# An antibody Fv against a putative pterin-4-alpha-carbinolamine dehydratase

A lone tyrosine stands among the many charged side chains of this largely helical site on the target, a putative pterin-4-alpha-carbinolamine dehydratase from a Candidatus Woesearchaeota archaeon.

Target: MMEHLSIKEIHDRLAELEGWEMHGSEIVKDFEFEDSKKAIEFANKVAEEAERQHHHPSINIRYNKVMITLTTHDANGLTYMDFKLARVIEQLV

Starting Fv: VH: QVQLVQSGAEVKKPGASVKVSCKASGYTITKHEINWMRQAPGQGLEWMGWIFLGEDIATYADKFQGRVTFTLDTSISTAYMELSRLRSDDTAVYYCARLYASARYEYFDYWGQGTLVTVSS VL: DVVMTQSPLSLPVTLGQPASISCRSSQSLLGGKGYTLLHWYLQKPGQSPQLLIYLASKRASGVPDRFSGSGSGTDFTLKISRVEAEDVGVYYCMQSLGFGYTFGQGTKLEIK

All structures and binding effects here are computed rather than measured, and may be mistaken. Binder residues carry VH or VL and are numbered sequentially along each chain; unprefixed residues belong to the target.

At the start, VH Glu33, VH Trp50 and VH Phe52 gather around Tyr80, Met81 and Lys84. CDR-H3 reaches Arg87 and Glu90, and CDR-L1 meets Glu18 and Gln91.

## CDR-H3 at Glu90, with neighbouring loops

With VH R104D, VL G98D and VL F99Y introduced, predicted affinity falls far below that of the start. VH Arg104 forms a salt bridge with Glu90, and both CDR-L3 positions lie near Glu49. The mutant has no reliable pose, but placing aspartates near these glutamates plausibly causes repulsion.

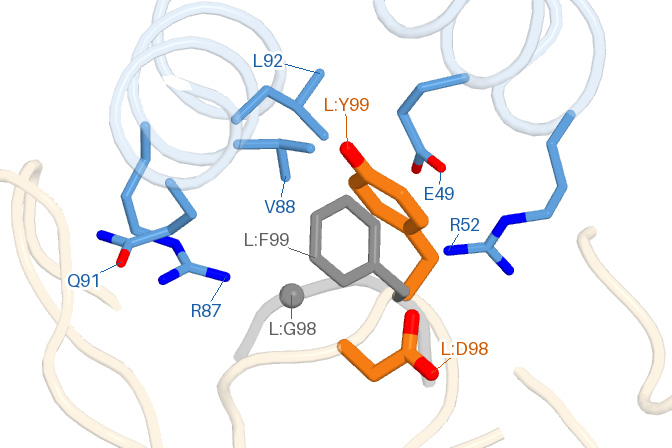
VL F99Y and VL G98D overlaid on the earlier pose, with old side chains gray, new ones orange, and target residues including Glu49, Arg52 and Val88 blue. Only one of the repeated predictions is pictured each time, with dashes for its possible hydrogen bonds; the text goes by what most predictions agree on, which may be fewer bonds.

The VH E33P, VH F52A and VH R104F mutant is predicted to be a far worse binder than the running best. Its placement is uncertain. In CDR-H1, VH Glu33 hydrogen-bonds to Tyr80 and pairs with Lys84, which proline cannot do. Alanine also removes the CDR-H2 ring resting on Tyr80, so either loss may matter.

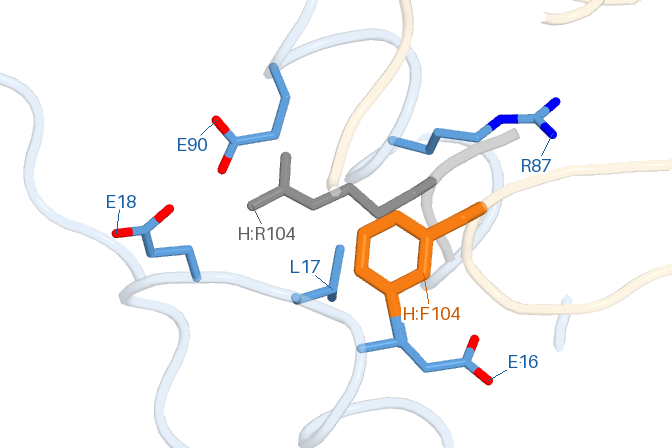
VH R104F beside Leu17, Glu18 and Glu90.

Following VH E55F, VH R104Y and VL G100S, the modelled complex is more stable, and this mutant becomes the running best. VH Tyr104 gives up the salt bridge to lie against Leu17 and Glu90 and hydrogen-bond to the Glu18 backbone. In CDR-H2, VH Glu55 only grazes Thr79, whereas phenylalanine rests on Glu3 and Leu5. VL position 100 makes no lasting contact either way, though VL Phe99 gains packing on Lys84 and Leu85. The added aromatic packing probably helps, but no mutation is isolated.

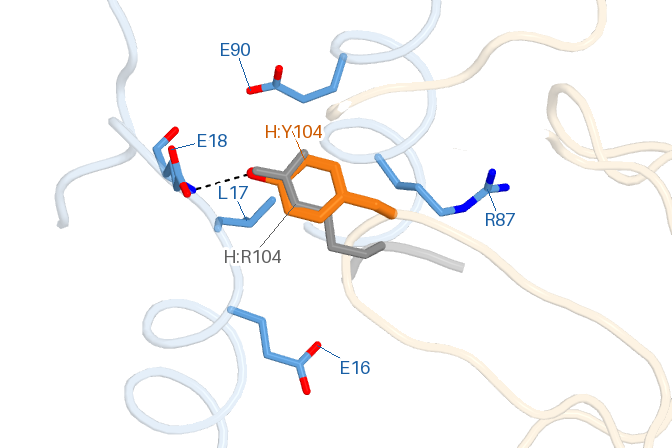
VH R104Y beside Leu17, Glu18 and Glu90.

## CDR-L3 and CDR-H2 around Met81 and Lys84

With VH E33I, VH F52A and VL F99P introduced, computed affinity drops sharply. No dependable pose emerges. The carboxylate and ring facing Tyr80 are again removed, along with the VL Phe99 ring that spans Gln53, Met81, Lys84, Leu85 and Val88. Proline may also distort CDR-L3.

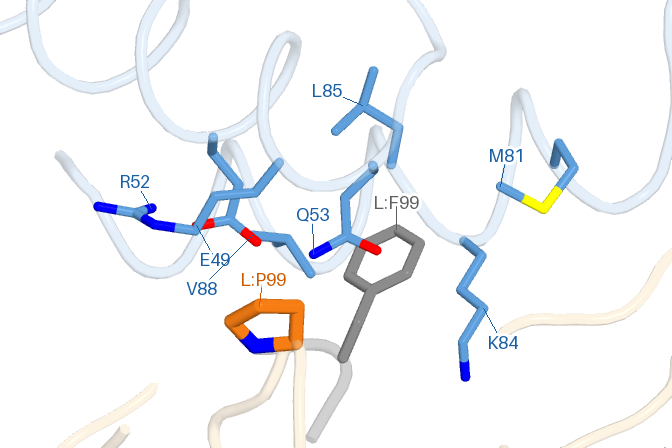
VL F99P overlaid on the earlier pose, near Gln53, Lys84 and Val88.

The VH I57D, VL G31A and VL F99V mutant is predicted to bind better than the running best, and replaces it. In CDR-L1, VL Ala31 settles against Gln91, which glycine only brushes. VL Val99 keeps just the Val88 packing, and VH Asp57 gives up isoleucine's hold on Met2 and Met81.

Elsewhere, VH Glu106 and the VH Tyr104 backbone gain hydrogen bonds to Gln91, and VH Lys31 pairs with Glu9. Lys84 loses its bonds to VH Glu106 and VL Tyr101, and VH Glu106 stops packing on Arg87. A closer fit around Gln91 seems to outweigh these losses.

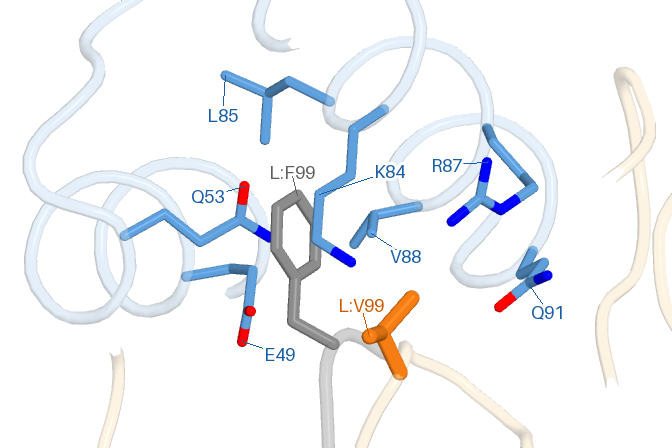
VL F99V near Gln53, Val88 and Gln91.

Following VH W50E, VH F52W and VL S96Q, the predicted complex is much less stable. VH Glu50 trades tryptophan's packing on Met81 and Lys84 for a salt bridge with Lys84. VH Trp52 leaves Tyr80 for Gln53, His54 and Met81, while VL position 96 stays marginal. VH Glu106 returns to Lys84, and the CDR-H3 hydrogen bonds to Gln91 vanish. New charge pairs apparently cannot make up for the lost contacts.

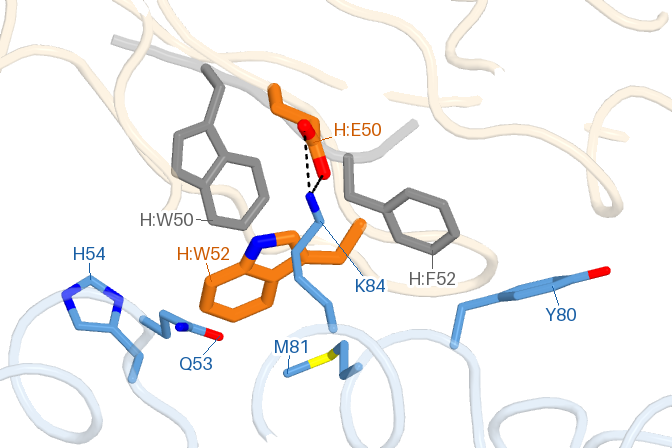
VH F52W and VH W50E among His54, Tyr80, Met81 and Lys84.

With VH F52W, VH S102N and VL G98V introduced, expected affinity falls steeply. The new contacts cannot be assigned. In the running best, VH Ser102 is peripheral, but the VL Gly98 backbone hydrogen-bonds to Gln91, an approach that valine might obstruct. Tryptophan may also be too bulky to replace VH Phe52 against Tyr80.

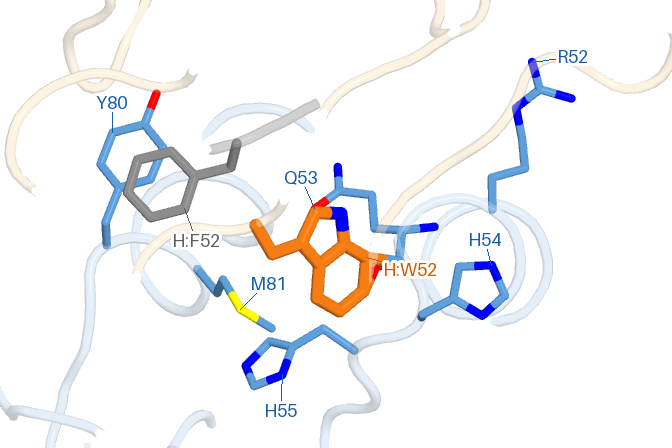
VH F52W near Gln53, His54 and Tyr80.

## CDR-H1 at Tyr80 and Lys84

The VH E33L and VH E106R mutant is computed to bind far more weakly than the running best. It finds no settled pose. Leucine cannot reproduce the polar bonds from VH Glu33 to Tyr80 and Lys84. VH Glu106 pairs with Arg87 and hydrogen-bonds to Gln91, so arginine there would probably face a like charge.

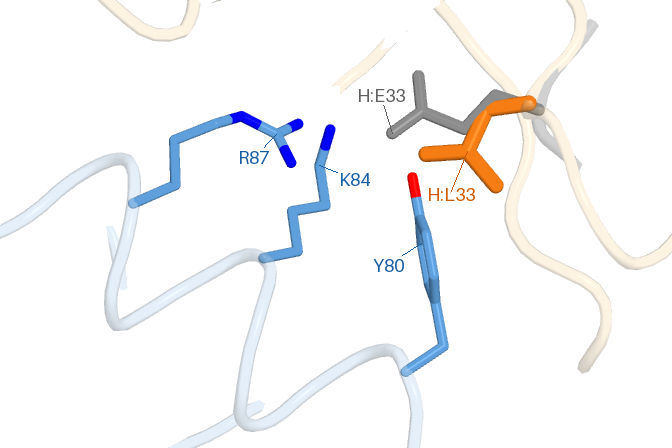
VH E33L overlaid on the earlier pose, with Tyr80, Lys84 and Arg87.

Following VH E33I, VL A31L and VL L97Y, the modelled complex is far less stable. Its geometry is unresolved. Isoleucine would deprive Lys84 of its acidic partner, while VL Ala31 and VL Leu97 already touch Gln91, where larger replacements could cause crowding.

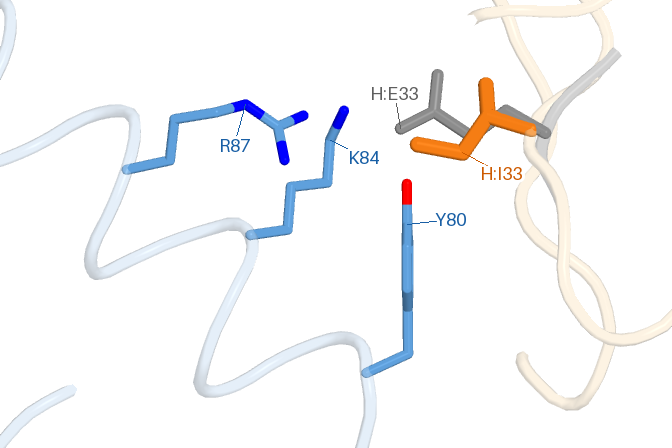
VH E33I overlaid on the earlier pose, with Tyr80, Lys84 and Arg87.

With VH E33M, VH F55L and VH D57Q introduced, predicted affinity falls heavily, and no trustworthy pose remains. Methionine has roughly glutamate's reach without its charge. Leucine removes the VH Phe55 ring now lying on Met2, Thr79 and Met81, whereas VH Asp57 has little contact to lose. The missing carboxylate is a recurring suspect, though never tested alone.

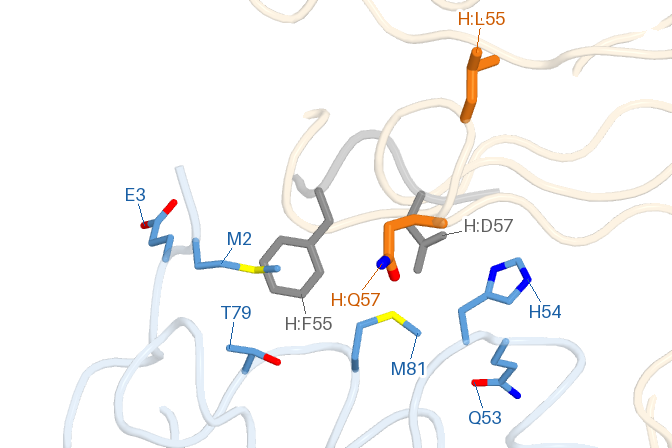
VH F55L and VH D57Q overlaid on the earlier pose, near Met2, Thr79 and Met81.

## CDR-H3 and the VL loops around Arg87 and Gln91

The VH Y104F, VH Y105L and VL S100I mutant is predicted to be a much poorer binder than the running best. VH Phe104 loses tyrosine's packing and the hydrogen bonds to Glu18 and Gln91. VH position 105 goes from slight contact to nothing steady, and VL position 100 still skims Arg52. VH Glu106 releases Gln91, while VL Val99 and VL Tyr101 engage Lys84. The tyrosine hydroxyl may therefore help hold CDR-H3 in place.

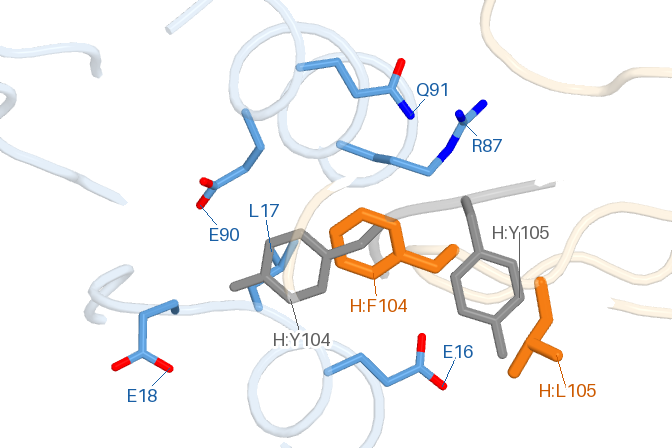
VH Y104F and VH Y105L near Leu17, Glu18, Glu90 and Gln91.

Following VH L99H, VH Y105F and VL A31R, the computed complex is much less stable. Both VH positions have only faint contacts near Arg87 beforehand, and without a credible new pose the cause is unclear. Arginine may not fit where VL Ala31 meets Gln91.

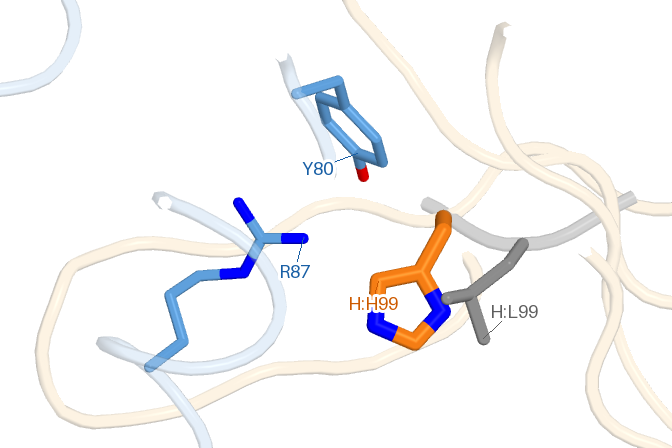
VH L99H near Tyr80 and Arg87.

With VL G32E, VL L37N and VL L97D introduced, expected affinity drops greatly. The mutant cannot be placed reliably. Both leucines lie against Gln91, and polar replacements probably weaken that packing. VL Glu32 would also bring negative charge toward Glu90.

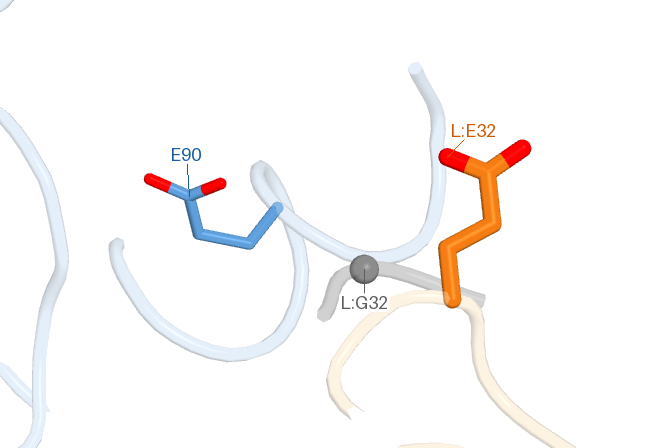
VL G32E beside Glu90.

The VH S102T and VL L97F mutant is predicted to bind better than the running best, and both mutations are kept. Threonine grazes Glu16 and Arg87 as serine does, and phenylalanine rests on Gln91 as leucine does. The ring may fill the space better, but the unchanged contacts do not explain the gain.

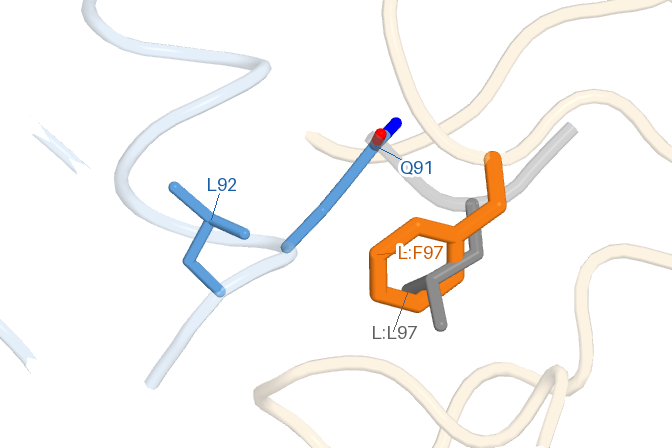
VL L97F beside Gln91 and Leu92.

Following VH T102Y, VH Y105D and VH E106Q, the modelled complex is far less stable. VH Tyr102 gains packing on Glu16, but VH Ala103 loses its hold on Glu16 and Leu17, and VH Asp105 lacks even tyrosine's faint contacts. Neutral VH Gln106 keeps neither the Arg87 salt bridge nor the Gln91 hydrogen bond. Together these changes suggest a loosened CDR-H3.

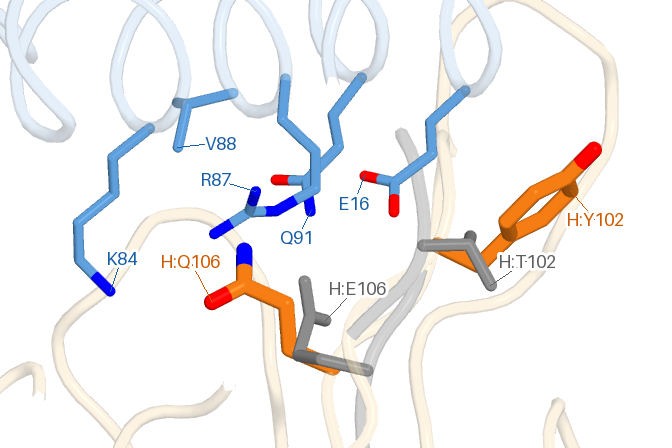
VH E106Q and VH T102Y near Glu16, Arg87 and Gln91.

## The whole interface

The overall best carries VH E55F, I57D, S102T and R104Y with VL G31A, L97F, F99V and G100S. It is predicted to bind far better than the start, with a confidently modelled interface.

Final Fv: VH: QVQLVQSGAEVKKPGASVKVSCKASGYTITKHEINWMRQAPGQGLEWMGWIFLGFDDATYADKFQGRVTFTLDTSISTAYMELSRLRSDDTAVYYCARLYATAYYEYFDYWGQGTLVTVSS VL: DVVMTQSPLSLPVTLGQPASISCRSSQSLLAGKGYTLLHWYLQKPGQSPQLLIYLASKRASGVPDRFSGSGSGTDFTLKISRVEAEDVGVYYCMQSFGVSYTFGQGTKLEIK

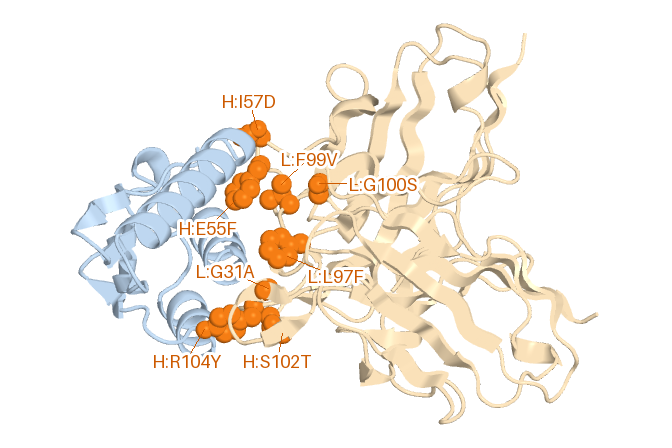
The final complex, with the target pale blue, the binder pale orange and side chains that differ from the start as orange spheres.

The predictions favor glutamates facing the target's basic residues: VH Glu33 at Lys84 and nearby Tyr80, and VH Glu106 at Arg87. They favor aromatic cover from VH Trp50, VH Phe52 and VH Phe55 over Tyr80, Met81 and Met2, and a tyrosine at VH 104 that both packs on Leu17 and bonds to the Glu18 backbone. Gln91 is best enclosed by nonpolar VL Ala31, VL Leu37 and VL Phe97, with backbone hydrogen bonds from VL Gly32, VL Gly98 and VH Tyr104.

Because the mutations come in groups, advice on single positions remains inference. The predictions disfavor removing those glutamates, resizing VH Phe52, placing acids near Glu90, and putting bulky or charged side chains at VL 31, 32 or 98.